The target is an Sm domain-containing protein from Nanoarchaeota: MDIVRPLDIITQSKGKEIIVEMKNGKQYRGKLVASDVHPNMVLEDVTELDTNKKLPWIFLRGDNISVIKPAE

The starting design is a 91-residue minibinder: DLLTMLRNALRRFRSGELSVNEAKSALRKALREFKKIIRAIQRGEDPEYSAEDILTAKRDISLVIFDIAEKEGRAVIVVFEGDRVSLENLN

This is the structural model for those sequences.
């Protein structure tokens, strides 16, 4: 699978576990359910990594995201 | 009707028709309807809303919340746990 565009990594991660680091340093691990071009994101079955807090469903605003990386 | 409430609130706030306080009031009304619908589903009742409609409502609730937070200089994430909607501050 070729990655051709900057947003292709996000598109190829749909349905897979990712780690999202926010600009304030908080990190969330969860399954990427949906995203848009901003990129706003919906994650489910989420763990907040610093606290091990479980969150069923979260909506992240793209402006607050710093790093997106695969967890699988 | 929940989807129409949310769509109208989002449009009117983004256009400047609603103040922040008016947008919060519209959001509170929409959240009450959201809770009623989720609780009806939890009780095994037949809601007027499909699973796709519920996802759309969650999206639009989150977008209204993000727009309000931006006006207040706040960065948040929106958390859904059944009928509960909460925020976590990032700043």
């Amino acid at each position: 699978m070729d990655i051709v565009r900057p947003l292709d990594i996000i598109t190829q991660s749909k349905g897979k576990e990712i780690i999202v680091e926010m600009k304030n340093g908080k990190q969330y691990r969860g399954k990427l359910v949906a995203s848009d071009v901003h990129p706003n994101m919906v994650l489910e079955d989420v763990t907040e990594l610093d606290t091990n807090k479980k969150l069923p469903w979260i909506f992240l605003r793209g402006d607050n995201i710093s790093v997106i990386k695969p967890a699988e | 009707d929940l989807l129409t409430m949310l769509r109208n609130a989002l449009r009117r706030f983004r256009s400047g028709e609603l103040s922040v306080n008016e947008a919060k009031s519209a959001l509170r009304k929409a959240l009450r309807e959201f809770k009623k619908i989720i609780r009806a589903i939890q009780r095994g009742e037949d809601p007027e809303y499909s699973a796709e409609d519920i996802l759309t409502a969650k999206r639009d609730i989150s977008l209204v919340i993000f727009d309000i937070a931006e006006k207040e200089g706040r960065a948040v994430i929106v958390v859904f746990e059944g009928d509960r909607v909460s925020l976590e501050n990032l700043n």

The site centres on a target strand that carries Trp57, Ile58, Phe59 and Leu60. The binder's first strand pairs with it through backbone hydrogen bonds from Val78 and Phe80, while its third helix lies across target Trp57, Phe59 and Arg61. Near the binder's C terminus, Leu90 reaches target Asn24 and Asn64. Every structure and binding effect described here is predicted by computation, not measured.

Each mutant is compared with the parent, meaning the best design up to that point.

## Phe66→Tyr

Binder Phe66, on the third helix, rests against target Phe59, Leu60 and Arg61. With tyrosine there, predicted affinity is lower. The new side chain hydrogen-bonds to the Arg61 backbone but loses Leu60. That bond may not repay the cost of taking a hydroxyl out of water, and added contacts from binder Glu88 and Asn89 do not make up the difference.

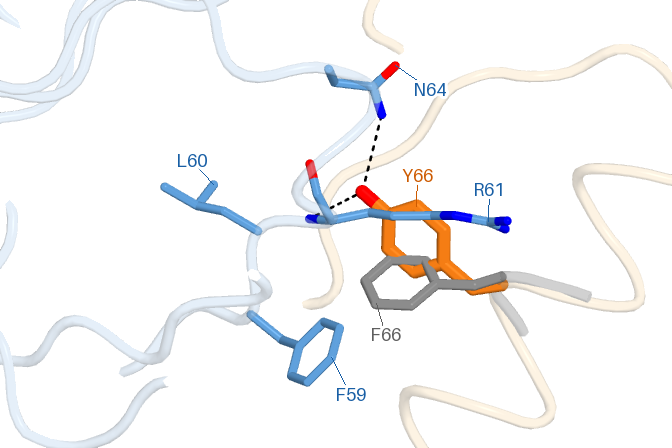
Phe66→Tyr, with the old side chain in gray, the new one in orange, and target Phe59, Leu60, Arg61 and Asn64 in blue. Each close-up shows one of several predicted models, with close polar atoms joined by dashes; the description keeps to bonds found in a majority of the models.

## Glu70→Leu

One turn along the helix, binder Glu70 forms a salt bridge with target Arg61. Changing it to leucine lowers predicted affinity. Leucine only grazes the arginine, so the likely cost is a charge pair given up for almost no packing.

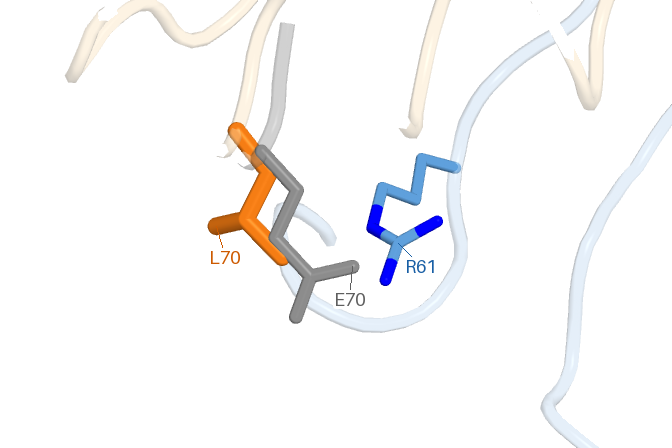
Glu70→Leu beside target Arg61.

## Phe66→Trp

This mutant enlarges the binder ring that lies on target Phe59, Leu60 and Arg61. Predicted affinity is about the same, and the parent stays. Tryptophan keeps those partners and adds target Asn40, so there seems to be room for it in this parent, though little reward.

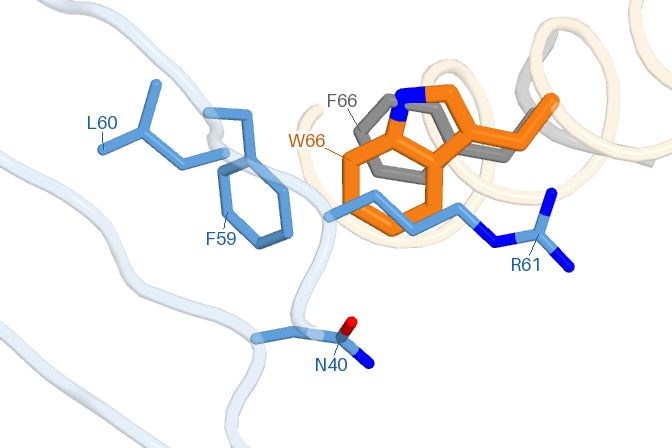
Phe66→Trp with target Asn40, Phe59, Leu60 and Arg61.

## Ser62→Tyr

Binder Ser62 sits where the third helix passes over target Phe59. Tyrosine gives a much lower predicted affinity, and the binder can no longer be placed reliably. The helix probably runs too close to the target here to admit a ring.

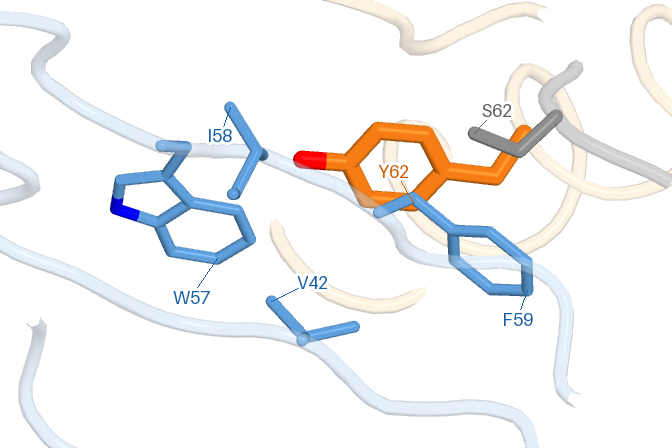
Ser62→Tyr with target Val42, Trp57, Ile58 and Phe59.

## Leu90→Phe

Leu90, in the binder's terminal loop, touches target Asn24 and Asn64, and its backbone hydrogen-bonds to Asn24. Predicted affinity is far lower with phenylalanine. The new residue keeps these interactions and reaches target Met22, while binder Phe66 loses target Leu60. The ring may disturb neighbouring packing, but the contacts hardly explain so large a drop.

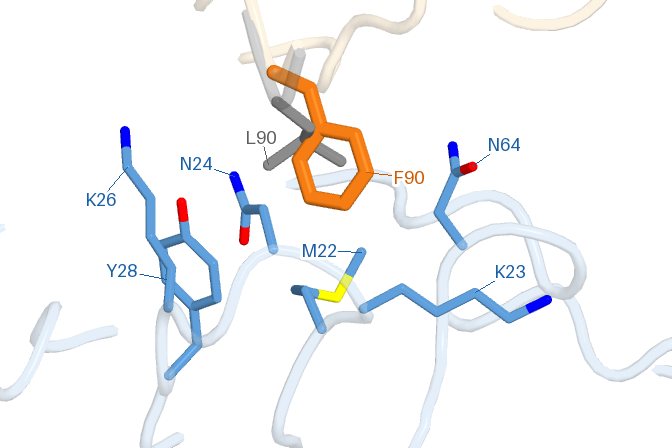
Leu90→Phe among target Met22, Asn24, Tyr28 and Asn64.

## Lys58→Tyr + Ile77→Val

Lys58, on the binder's third helix, lies against target Trp57, and Ile77, on its first strand, nestles among target Tyr28, Ile58 and Leu60. Together the changes make predicted affinity much lower. Both new residues keep the same partners, and hydrogen bonds even appear elsewhere, so the cause is not evident. Valine may fill its space less well, or tyrosine may fit poorly beside Trp57.

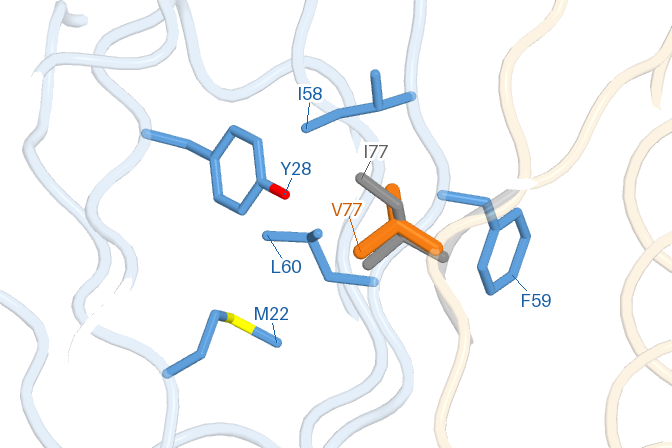
Ile77→Val with target Met22, Tyr28, Ile58 and Leu60.

## Ile77→Trp

Here binder Ile77, which contacts target Tyr28, Ile58 and Leu60, becomes the largest residue available. Predicted affinity falls sharply, and no dependable model of the complex emerges. An indole in this space would plausibly push the paired strands apart.

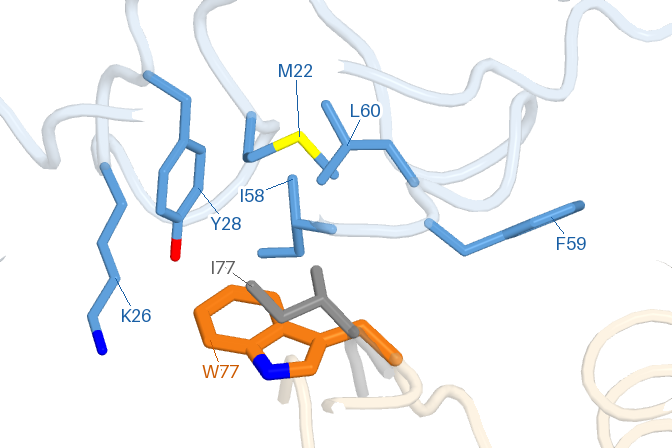
Ile77→Trp facing target Met22, Tyr28, Ile58 and Leu60.

## Lys58→Tyr + Ser62→Leu

These binder positions lie a helical turn apart, over target Trp57 and Phe59 respectively. The mutant has a far lower predicted affinity, and its position on the target is uncertain. Crowding at 62 would agree with the tyrosine result there, although the change at 58 may also contribute.

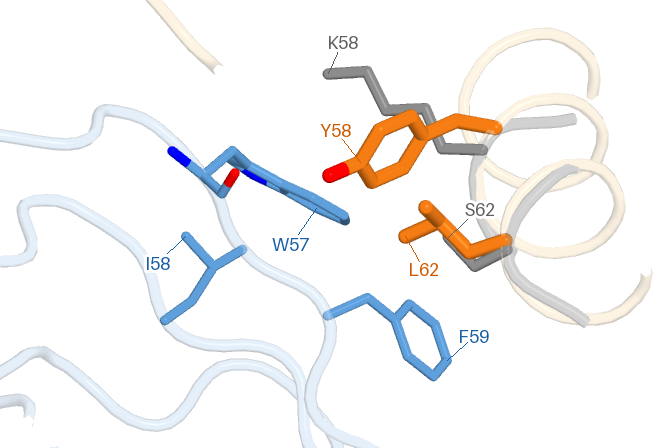
Lys58→Tyr + Ser62→Leu laid onto the parent's pose, with target Trp57, Ile58 and Phe59.

## Ala75→Val + Ile77→Trp

On the binder's first strand, Ala75 just brushes target Asn64, while Ile77 meets target Tyr28, Ile58 and Leu60. Enlarging both leaves predicted affinity much lower, with no convincing bound arrangement. Tryptophan at 77 has that effect alone, so valine at 75 offers no rescue, and its own effect is unknown.

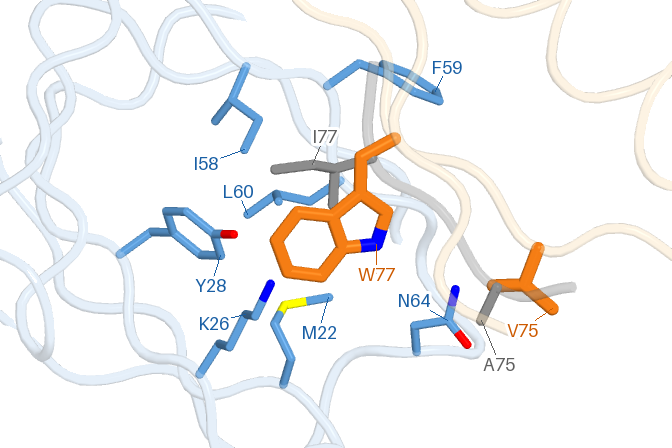
Ala75→Val + Ile77→Trp near target Tyr28, Ile58, Leu60 and Asn64.

## Lys58→Ile + Leu90→Phe

Binder Lys58 leans on target Trp57, and binder Leu90 on target Asn24 and Asn64. Predicted affinity is far below the parent's, and the model is too uncertain to read for contacts. Phenylalanine at 90 is already costly by itself, and the β-branched isoleucine may further unsettle the helix.

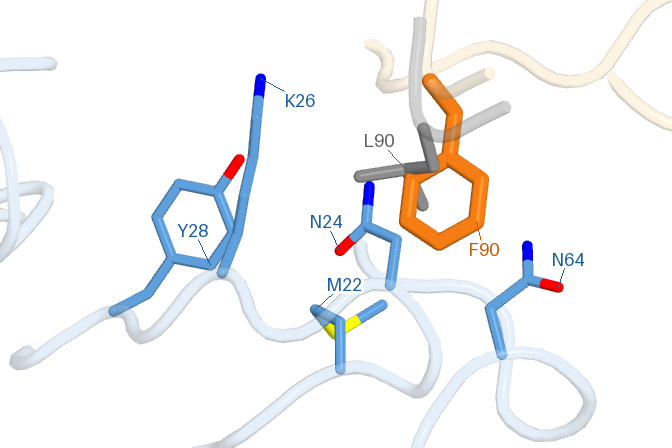
Leu90→Phe with target Met22, Asn24, Lys26, Tyr28 and Asn64.

## Ser62→Met

This change puts a long, flexible side chain where the binder's serine touches target Phe59. The result is a much lower predicted affinity and no trustworthy placement. Since methionine fares as poorly as tyrosine, the limit at 62 appears to be size more than shape.

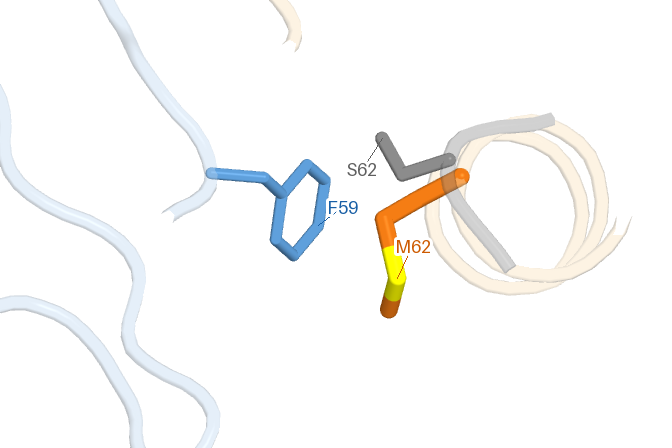
Ser62→Met over target Phe59.

## Phe80→Ile

Binder Phe80 meets target Trp57 through both its side chain and a hydrogen bond between the backbones. With isoleucine, predicted affinity is higher, and this mutant becomes the parent. Both interactions persist, although binder Leu55 loses Trp57 and binder Phe66 loses target Leu60. The contacts do not explain the gain, but isoleucine's preference for β strands may steady the pairing edge.

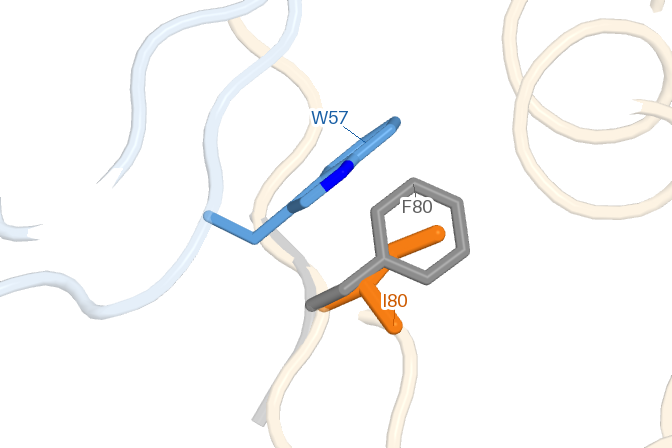
Phe80→Ile against target Trp57.

## Glu88→Ile

Glu88, on the binder's second strand, forms a salt bridge with target Lys53 but also sits near the like charge of target Glu48. Isoleucine raises predicted affinity and is carried forward. It makes only glancing contact with target Tyr28 and Leu55, while binder Ile77 now reaches target Met22. Relief of charge repulsion may outweigh the lost salt bridge.

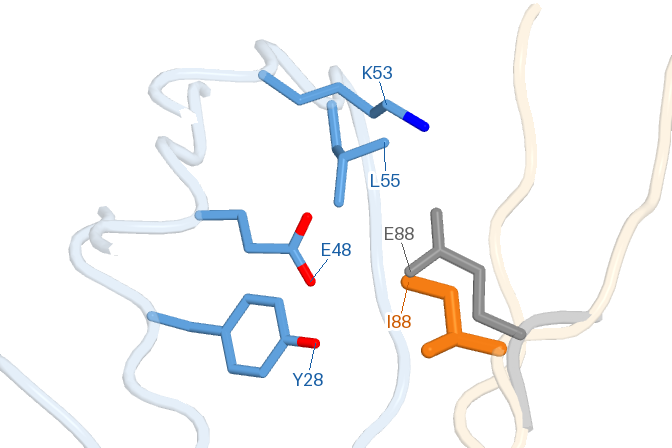
Glu88→Ile with target Tyr28, Glu48, Lys53 and Leu55.

## Leu10→Arg + Glu81→Asp

Leu10, in the binder's first helix, has no lasting contact with the target, while Glu81, on its first strand, touches target Pro56. Predicted affinity is essentially unchanged, so neither change is kept. Arg10 likewise finds no steady partner and Asp81 still meets Pro56, which probably leaves the interface much as it was.

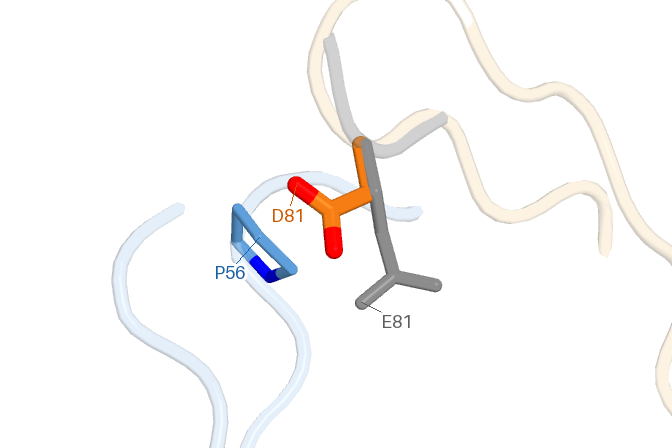
Glu81→Asp next to target Pro56.

## Leu55→Phe + Phe66→Thr

Both changes fall on the binder's third helix, where Leu55 now has no consistent target contact and Phe66 touches target Phe59 and Arg61. Predicted affinity is higher, and the pair passes into the parent.

Binder Phe55 covers a hydrophobic patch of target Val33, Ala34, Val42 and Trp57. Thr66 keeps the old ring's partners and adds a hydrogen bond to Arg61. Nearby, binder Asp67 gains a salt bridge to that arginine, and binder Leu63 meets Phe59 as binder Arg59 leaves it. More bulk at one end and less at the other may seat the helix better, but neither change can be credited alone.

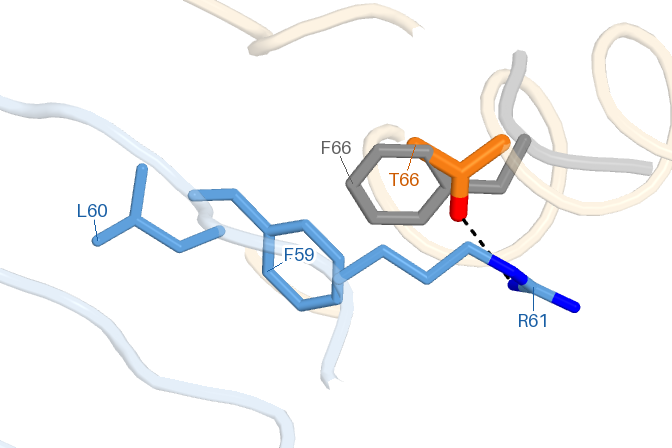
Phe66→Thr with target Phe59, Leu60 and Arg61.

## Phe55→Ile + Glu81→Tyr

Binder Phe55 lies on target Val33, Ala34, Val42 and Trp57, and binder Glu81 on target Pro56. Replacing both makes predicted affinity much lower. Neither new residue holds a steady contact, the binder shifts, and its Ile77 loses target Met22. Uncovering the hydrophobic patch is a likely cause, though the tyrosine's share cannot be separated.

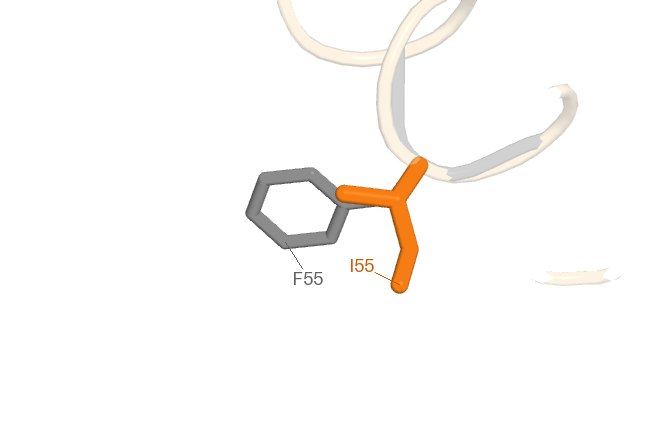
Phe55→Ile with the parent laid onto the new pose and no target residue close enough to draw.

## Thr66→Trp

Binder Thr66 touches target Phe59 and hydrogen-bonds to target Arg61. With tryptophan, predicted affinity is far lower. The indole lies against target Arg61 and Asn64, giving up Phe59 and the hydrogen bond. Packing is also lost between binder Ile77 and target Met22, and between binder Leu90 and target Asn24. Tryptophan matches phenylalanine in the starting design, which suggests that threonine suits the site better than either ring, or that the helix as now seated has less room.

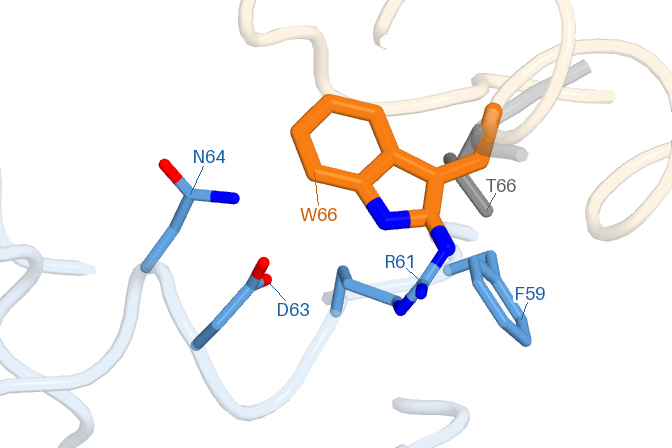
Thr66→Trp among target Phe59, Arg61, Asp63 and Asn64.

## Glu81→Leu

This change removes the charge from the binder residue beside target Pro56. Predicted affinity stays about level, and the parent is retained. Leucine touches the proline as glutamate and aspartate do, so charge seems to matter little here.

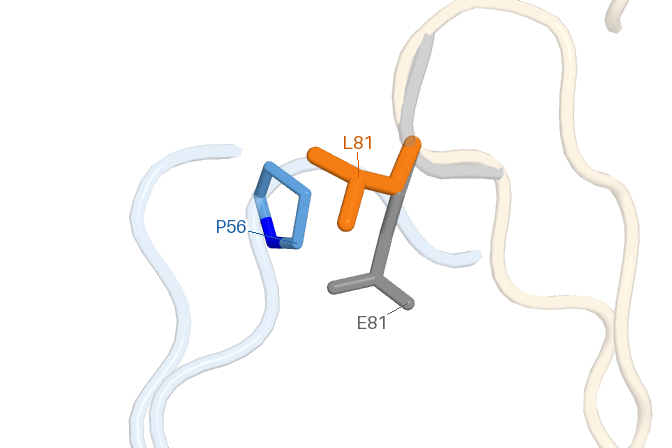
Glu81→Leu beside target Pro56.

## The resulting design

The best design of the series is: DLLTMLRNALRRFRSGELSVNEAKSALRKALREFKKIIRAIQRGEDPEYSAEDIFTAKRDISLVITDIAEKEGRAVIVVIEGDRVSLINLN

It carries Leu55→Phe + Phe66→Thr + Phe80→Ile + Glu88→Ile. Its predicted affinity is much higher than the starting design's, and its interface is modelled with confidence.

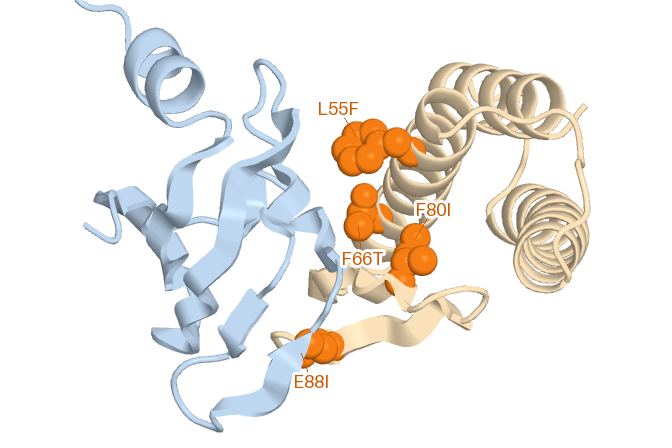
The whole final complex, with the target in pale blue, the binder in pale orange, and the side chains that differ from the start as orange spheres.

## What this target wants

The predictions favor a binder strand that pairs with target Trp57 and Phe59 through the backbones of positions 80 and 78. Branched aliphatic side chains suit this strand, with isoleucine at 80 and at 77, where it fits among target Met22, Tyr28, Ile58 and Leu60. Further along the binder, isoleucine is preferred to glutamate at 88, near target Glu48, and leucine to phenylalanine at 90.

On the binder's helix, the predictions favor phenylalanine at 55, over the patch beside target Trp57, in combination with threonine at 66. Position 62 should stay small against target Phe59. Target Arg61 is best served by polar and acidic partners, such as Thr66 and Asp67 in the final design and Glu70 in the starting one.

The changes to avoid are bulk at binder position 62, tryptophan at 77, phenylalanine at 90, tryptophan in place of Thr66, and leucine in place of Glu70. Binder Lys58 is prudently left alone, though it is only ever changed alongside another residue. Position 81 takes glutamate, aspartate or leucine with little predicted effect.